# Reading a nanobody interface one swap at a time

A methionine on one of the target's helices offers a long, flexible, nonpolar side chain to an incoming binder. The target is a 4-vinyl reductase 4VR domain-containing protein from Sorangium cellulosum, and the binder is a 118-residue nanobody. All structures and binding effects described here are computed, not measured in a laboratory.

Target sequence: MRVAQYVAFRSGIEVRAANLQTLFAAPGRAYLPMIMKIMIKHGLHQLMAIDWLPMQLWLDAQREIADTIGEHTLFALGKKAPEVVAWPTGIDTIEAALASIDVAYHLNHRMDGEPMCDLRTGVMKEGIGHYRCRASGDRSIAVVCDTPYSTELERGLITGTARRLEPAAEVTLDETQPTRRRGGDSCTFLVRW

Starting nanobody: QVQLQESGGGLVQAGGSLRLSCAASGYTSGINWIGWYRQAPGKEREFVAAIFSSGVINYADSVKGRFTISRDNAKNTVYLQMNSLKPEDTAVYYCAARKLFLGALDYWGQGTQVTVSS

Here is the predicted structure of the unmutated complex.
């Protein structure tokens, strides 16, 4: 099935408000006032008062940020998120850090009020897509994403995550593979370090 | 790991002022925001104000213009200056802090009573 960018797979999918609160935690953001105006426009002004918000509202805000400010802003937002969160002990390799993205993604979403990941068992529910990692050679990992999120936000998140362990890591969108902005079901990001 | 201790609550007449303090201790590295929630009897806990590590501040609409949140980084203390108090501000005020991690980790103080009399 085709995965459209900025379109949630169905109604009833929600994202954890804490996941969006990272926007406020990063010091020195040049575009924060403009981003916040867009967030307010899309009904995202109550991030501190609620625990969960409709995923589609955040996707709509991402689309407007891309159209009005630019996709470079979404990359920067994605990159900052792993820089401002607390990381558990034991995630000490780039491979483990990248694999944790899919877990965090599922922990931060729910469908019809039910969490997408059971932290006790590690069982993930389907319906929101994945960040799937595969080894792709020496010091190289492919991350295949079939989520409805902005491609540049995803590339930023992968970049910030990788660079916590490997500061020289570079993350590129593999244009030889399908991309969601061109009607594909997924994007493939190549992480090299 | 993070401990939050409130002080400054009490009884005050309508129109008066109080200043709440929240001292944070323990492993405070990685706290993304510290703030205040309140709960009146028979009501759900509601957001009041928060200050982020970046310095960004959020207020609930019901307190904008009357309450001011501030931070003393040297003392790891967050203050809530409450002016023009109304009887509807009567509640237990809780200090809260959040670390953003695979989900969220929330820390709560014990609460301090604020009572605003007519």
């Amino acid at each position: 099935m085709r995965v459209a960018q900025y379109v949630a797979f169905r109604s009833g999918i929600e994202v954890r408000a804490a996941n969006l609160q990272t926007l406020f935690a990063a010091p020195g953001r040049a575009y924060l006032p403009m981003i916040m105006k867009i967030m307010i426009k899309h009904g995202l002004h109550q991030l501190m008062a609620i625990d969960w918000l409709p995923m589609q509202l955040w996707l709509d805000a991402q689309r407007e940020i891309a159209d009005t400010i630019g996709e470079h802003t979404l990359f920067a937002l994605g990159k900052k998120a792993p820089e401002v969160v607390a990381w558990p002990t034991g995630i000490d390799t780039i491979e483990a850090a990248l694999a944790s993205i899919d877990v965090a993604y599922h922990l931060n979403h729910r469908m019809d009020g039910e969490p997408m990941c059971d932290l006790r068992t590690g069982v993930m529910k389907e319906g929101i897509g994945h960040y799937r990692c595969r080894a792709s050679g020496d010091r190289s990992i492919a991350v295949v994403c079939d989520t409805p999120y902005s491609t540049e936000l995803e590339r930023g998140l992968i970049t910030g995550t990788a660079r916590r362990l490997e500061p020289a890591a570079e993350v590129t969108l593999d244009e030889t593979q399908p991309t969601r902005r061109r009607g594909g079901d997924s994007c493939t990001f190549l992480v090299r370090w | 790991q993070v401990q939050l201790q409130e002080s400054g609550g009490g009884l005050v007449q309508a129109g008066g002022s109080l200043r709440l303090s929240c001292a944070a201790s323990g492993y405070t590295s990685g706290i993304n925001w510290i703030g205040w929630y309140r709960q009146a009897p028979g009501k759900e806990r509601e957001f009041v104000a928060a200050i982020f590590s970046s310095g960004v501040i959020n207020y609930a609409d019901s307190v904008k213009g009357r309450f001011t949140i501030s931070r003393d980084n040297a003392k790891n203390t967050v203050y809530l200056q409450m002016n023009s108090l109304k009887p509807e501000d009567t509640a237990v005020y809780y200090c809260a802090a959040r670390k953003l991690f695979l989900g969220a980790l929330d820390y709560w103080g014990q609460g301090t009573q604020v009572t605003v009399s007519s």

Numbering runs sequentially along each chain rather than following an antibody scheme. At the start, target Met48 meets binder Trp33 in CDR1, the first binding loop, along with Phe52 and Asn58 in CDR2 and the framework residues Tyr37 and Phe47. CDR2 also covers target Phe24 and Ala25. Binder Trp33 and Arg98 hydrogen-bond to target Gln21, and CDR3 runs along the target loop from Val85 to Pro88. Each step makes one swap in the reference, meaning the best design so far, and is judged against it.

Step 1. Once Ser54Leu is introduced in CDR2, the nanobody is predicted to become a much weaker binder. The serine hydrogen-bonds to the backbone of target Phe24 and rests against Ala25. Leucine is bulkier and has no hydroxyl to make that bond. The variant cannot be placed on the target with confidence, so its contacts are unknown. The starting design remains the reference.

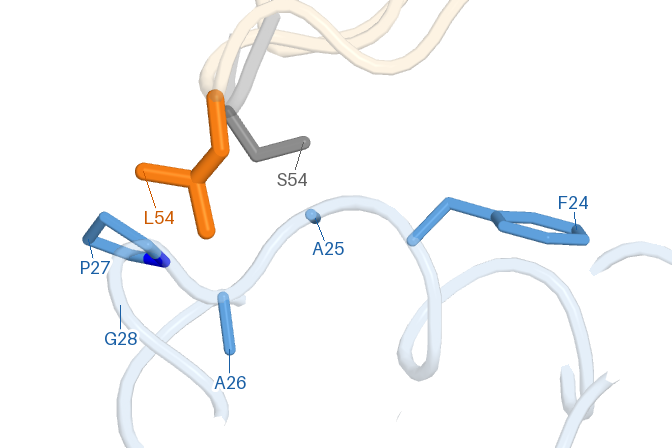
Ser54Leu laid onto the earlier design's pose, with the old side chain gray, the new one orange and target residues Phe24 to Gly28 blue. Each close-up shows one of several predicted models, with close polar atoms joined by dashes; the description keeps to bonds found in a majority of the models.

Step 2. When Asn58Phe is introduced into CDR2 of the reference, predicted binding is greatly improved. Asparagine touches only target Met48, whereas the phenyl ring reaches Phe24, Met36 and Leu47 as well. These side chains form a hydrophobic patch, and covering it with a large nonpolar group probably accounts for the gain. Phe58 is carried forward.

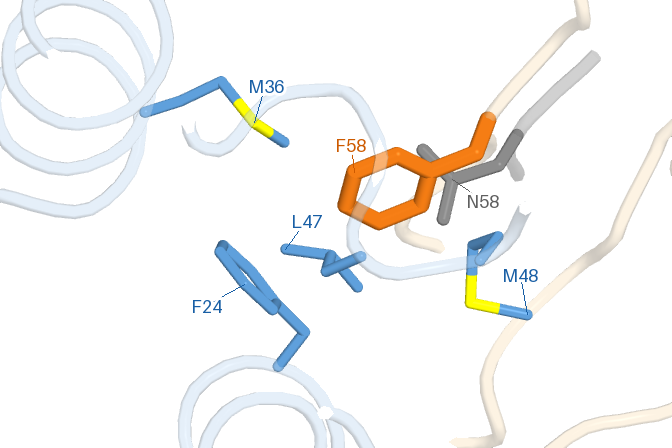
Asn58Phe beside target Phe24, Met36, Leu47 and Met48.

Step 3. The model estimates that Asn32Leu, in CDR1, boosts binding. Asparagine lies against target Ala25 and hydrogen-bonds to the Val84 backbone; leucine instead packs against Thr22 and Val84, whose methyl groups suit it. Elsewhere, binder Arg98 gains a salt bridge to target Asp51, while binder Leu100 loses touch with target Gln21 and Thr22, so the benefit may not be purely local. Leu32 joins the reference.

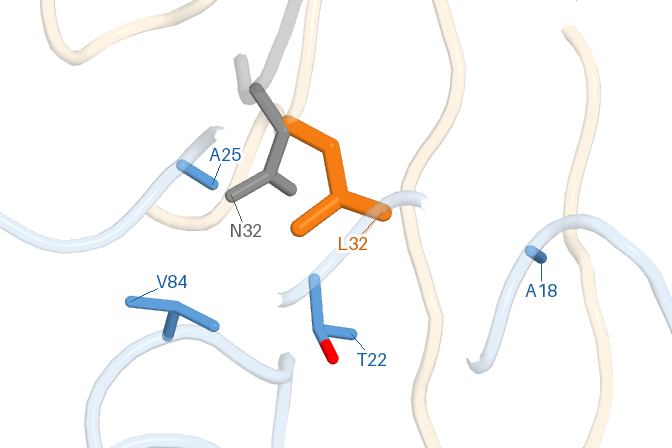
Asn32Leu with target Ala18, Thr22, Ala25 and Val84.

Step 4. The computed outcome for Phe52Leu, compared with the reference, is a large loss. This CDR2 ring spans target Gln21, Phe24, Ala25 and Met48. Leucine keeps only Phe24 and Ala25, and a new backbone hydrogen bond between binder Ser54 and target Ala25 does not compensate. The position seems to need the ring's reach as well as its hydrophobicity. Phe52 stays.

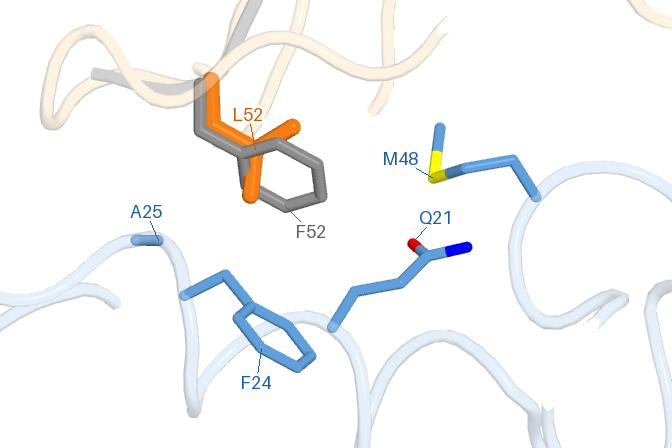
Phe52Leu with target Gln21, Phe24, Ala25 and Met48.

Step 5. Trp33Ser, in CDR1, sharply weakens predicted affinity for the target. Tryptophan can donate a hydrogen bond from its ring NH while presenting a broad nonpolar face, and here it bonds to target Gln21 and leans on Met48. Serine, apparently too short, makes no lasting contact with the target. The swap is dropped.

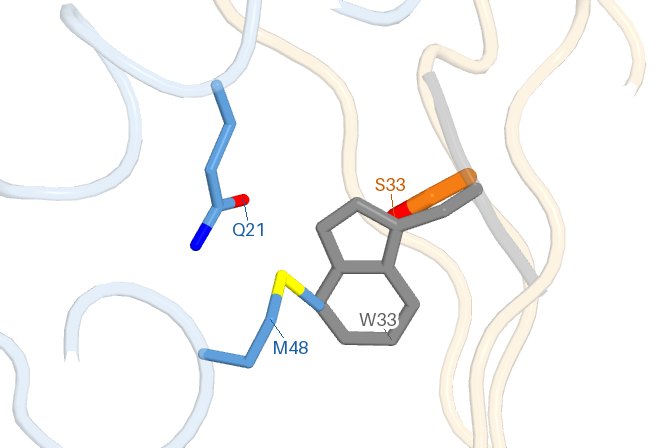
Trp33Ser near target Gln21 and Met48.

Step 6. Modelled binding after Phe101Tyr, in CDR3, is about the same. Phenylalanine sits against target Ala86 and Pro88; tyrosine keeps both and also touches Trp87. Its hydroxyl finds no hydrogen-bond partner on the target, which may be why the addition brings no clear benefit. The reference is unchanged.

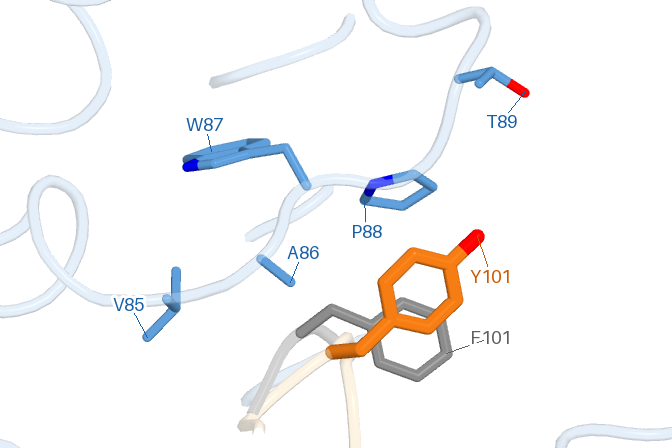
Phe101Tyr along target residues Val85 to Thr89.

Step 7. With Leu32Tyr in place, the nanobody is expected to be a far weaker binder. Tyrosine hydrogen-bonds to target Gln21 and the Ala18 backbone, and packs against Gln21, Thr22 and Ala25. However, it gives up leucine's contact with target Val84, and binder Phe52 loses target Ala25. The larger ring may crowd an area that its neighbours already serve, at a cost the new bonds cannot repay. Leu32 is retained.

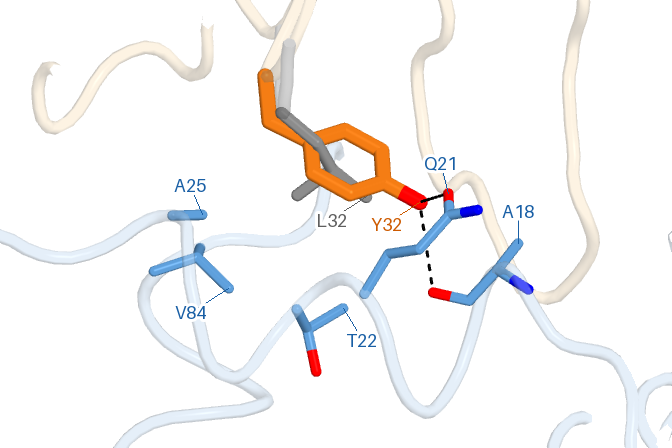
Leu32Tyr among target Ala18, Gln21, Thr22, Ala25 and Val84.

Step 8. When Arg98Ala is introduced into CDR3, computed binding is weakened. Arginine lies against target Ala18, hydrogen-bonds to Gln21 and pairs its positive charge with Asp51. Alanine's methyl group maintains none of these interactions, which plausibly explains the loss. Binder Leu102 also slips away from target Leu107. The reference keeps Arg98.

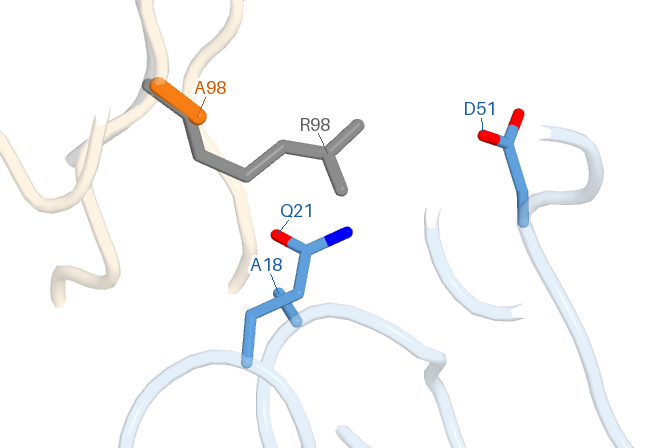
Arg98Ala with target Ala18, Gln21 and Asp51.

Step 9. The model estimates that Ser54Ile greatly diminishes binding. Isoleucine touches more of the target than serine does, from Phe24 through Pro27 and on to Arg29, but the hydrogen bond to the Phe24 backbone is gone. Covering a polar backbone group without giving it a partner is generally costly, and that may happen here. Ser54 stays.

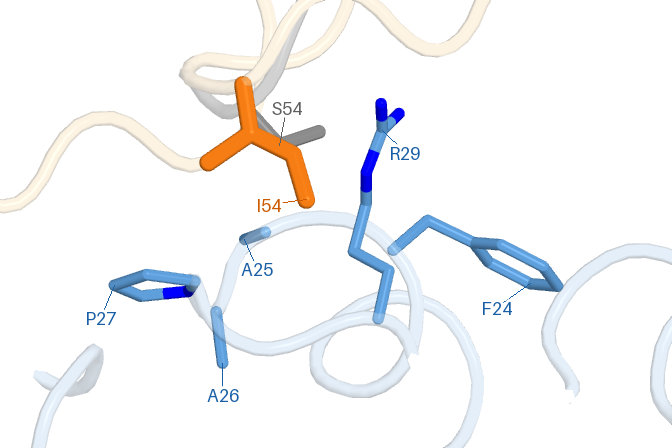
Ser54Ile beside target Phe24 to Pro27 and Arg29.

Step 10. The predicted outcome for Ser54Thr, set against the reference, is a wash. Threonine preserves the hydrogen bond to the target Phe24 backbone while touching Ala25, Ala26 and Arg29. It branches at the same carbon as isoleucine, so branching alone is unlikely to be the trouble in step 9. Serine and threonine are both small and carry a hydroxyl, unlike leucine and isoleucine. The reference keeps serine.

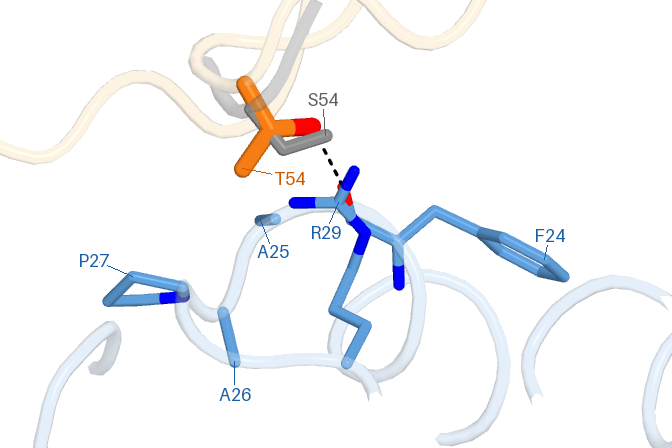
Ser54Thr beside target Phe24 to Pro27 and Arg29.

Step 11. Phe52Tyr leaves predicted affinity essentially as it is. Tyrosine covers the same target residues as phenylalanine: Gln21, Phe24, Ala25 and Met48. Read alongside step 4, this suggests that the aromatic ring does the work and that a hydroxyl at its tip is simply tolerated. Phe52 remains.

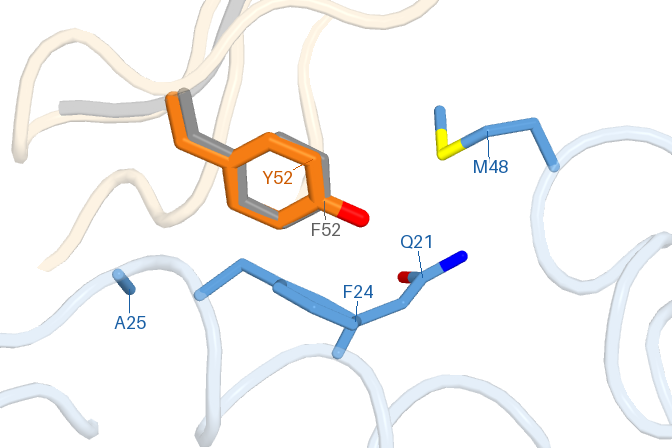
Phe52Tyr with target Gln21, Phe24, Ala25 and Met48.

Step 12. Binding after Phe101Ile is predicted to be stronger. Isoleucine keeps target Ala86 and Pro88 and adds Trp87, although binder Lys99 loses target Ala86 and binder Leu102 loses target Leu107. Tyrosine reaches the same residues without a gain, so the contacts alone do not explain this result. A compact, branched side chain may fit the loop more snugly. Ile101 is carried forward with Leu32 and Phe58.

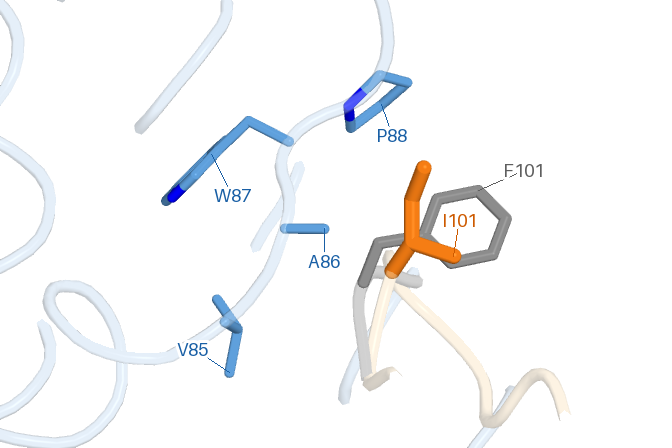
Phe101Ile along target Val85, Ala86, Trp87 and Pro88.

Step 13. Once Trp33Ala is introduced, the design becomes a much weaker binder in the model. Both the hydrogen bond to target Gln21 and the packing against Met48 vanish, and alanine forms no stable contact in their place. A small polar residue and a small nonpolar one fare alike, which points to the missing indole ring as the cause. Trp33 is kept.

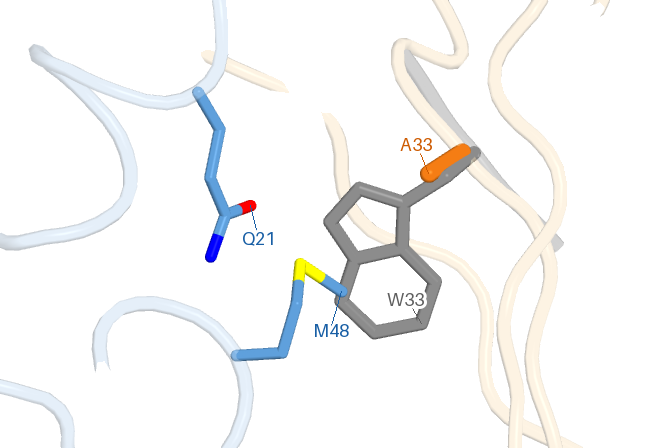
Trp33Ala near target Gln21 and Met48.

Step 14. When Phe58Arg is introduced into the reference, predicted binding is weakened. Arginine still touches target Phe24 but lets go of Met36 and Met48. Nearby, target Ala25 loses its packing with binder Phe52 and its backbone hydrogen bond with binder Ser53. Like asparagine, arginine appears too polar for this patch, despite its greater length. Phe58 stays.

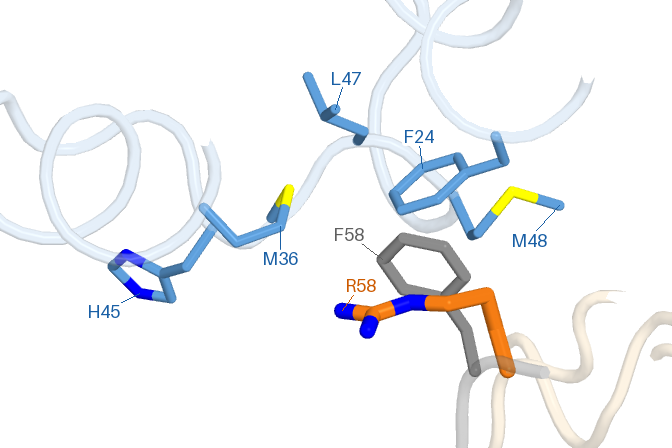
Phe58Arg among target Phe24, Met36, His45, Leu47 and Met48.

Step 15. The model estimates that Arg98Asn severely diminishes binding. The short, neutral amide only grazes target Ala18 and Gln21, and the salt bridge to Asp51 disappears. Together with the alanine result, this suggests that polarity cannot stand in for arginine's length and charge. The contacts do not show why this loss is the larger one, and the two swaps start from different references. Arg98 is retained.

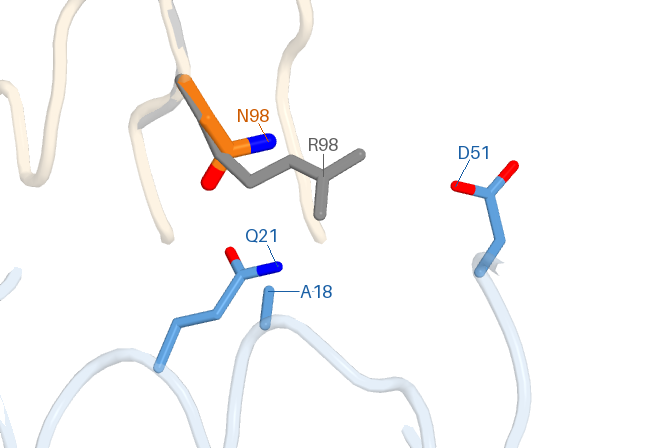
Arg98Asn with target Ala18, Gln21 and Asp51.

Step 16. The computed outcome for Ala104Gln, in the binder's CDR3, is a wash. Alanine rests against target Arg16, and glutamine does the same without adding a hydrogen bond. There seems to be room for a longer neutral side chain, but little to gain from it. The reference keeps alanine.

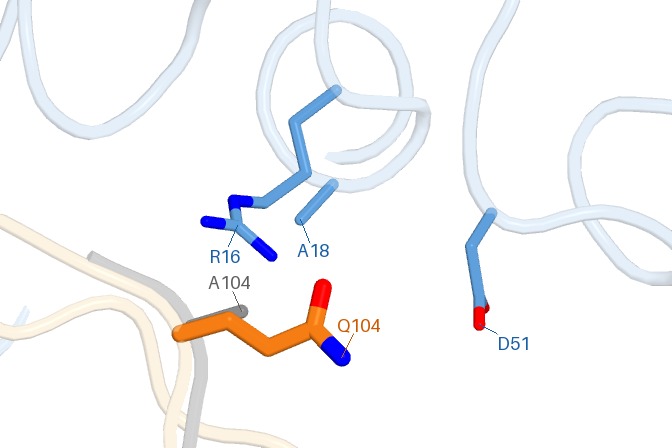
Binder Ala104Gln near target Arg16, Ala18 and Asp51.

Step 17. Ala104Asp, at the same binder position, greatly weakens predicted affinity. Aspartate keeps the contact with target Arg16, forms a salt bridge to it and also touches Ala18. These contacts look favorable and do not explain the loss. One possibility is that stripping water from the carboxylate, or bringing it toward target Asp51, costs more than the salt bridge returns. The swap is discarded.

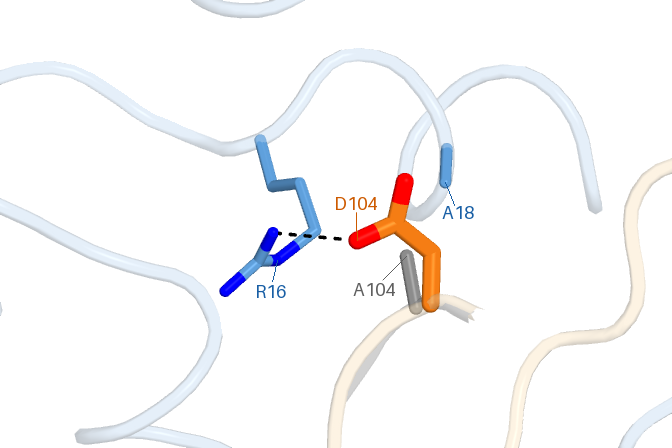
Binder Ala104Asp near target Arg16 and Ala18.

Step 18. Modelled binding after Phe52Leu, now made in the reference carrying Ile101, is much weaker. As in step 4, leucine holds target Phe24 and Ala25 but loses Gln21 and Met48. The change in CDR3 evidently does not relieve the need for a ring in CDR2, and Phe52 stays.

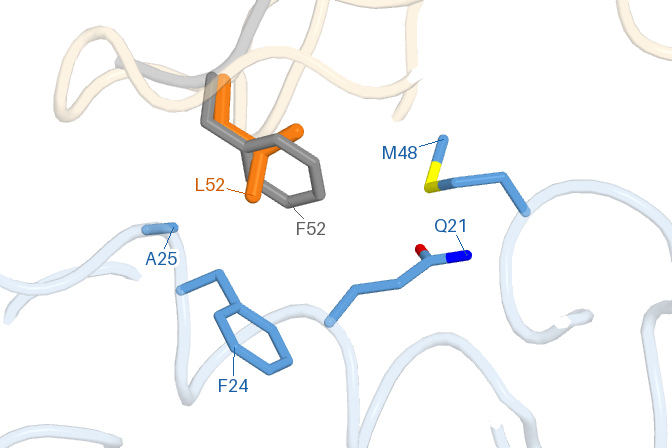
Phe52Leu with target Gln21, Phe24, Ala25 and Met48.

The best design overall is Asn32Leu/Asn58Phe/Phe101Ile, the reference since step 12. It is predicted to bind far better than the starting nanobody, and its interface is modelled with confidence.

Final nanobody: QVQLQESGGGLVQAGGSLRLSCAASGYTSGILWIGWYRQAPGKEREFVAAIFSSGVIFYADSVKGRFTISRDNAKNTVYLQMNSLKPEDTAVYYCAARKLILGALDYWGQGTQVTVSS

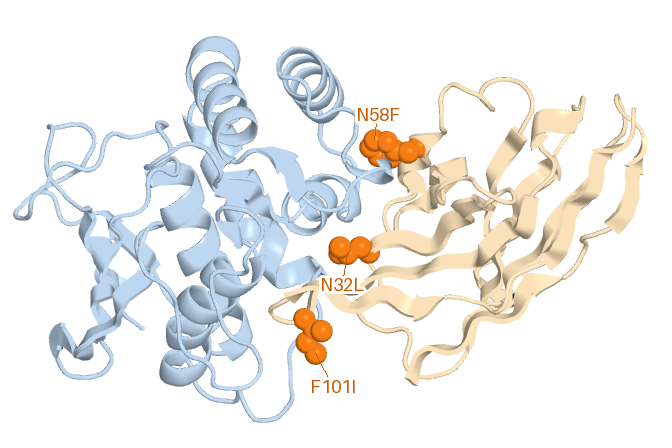
The whole final complex, with the target pale blue, the binder pale orange and the Asn32Leu/Asn58Phe/Phe101Ile side chains as orange spheres.

Against this target, the predictions favor aromatic side chains over the hydrophobic patch formed by target Phe24, Met36 and Met48. In the binder, that means tryptophan at 33, phenylalanine or tyrosine at 52, and phenylalanine at 58. Medium-sized aliphatic residues do best at binder position 32, where leucine meets target Thr22 and Val84, and at 101, where isoleucine lies along target Ala86 to Pro88.

The predictions also favor specific polar interactions. Binder Trp33 and Arg98 both hydrogen-bond to target Gln21, the arginine pairs with target Asp51, and a small hydroxyl-bearing residue at binder position 54 bonds to the target Phe24 backbone. Binder position 104 accepts neutral alanine or glutamine.

The binder changes predicted to hurt are shrinking 33, 52 or 98, placing a polar or charged residue at 58, putting a bulky nonpolar one at 54, and using tyrosine at 32 or aspartate at 104. Several of these add packing, hydrogen bonds or a salt bridge and still lose, so weigh each new contact against what it displaces or buries.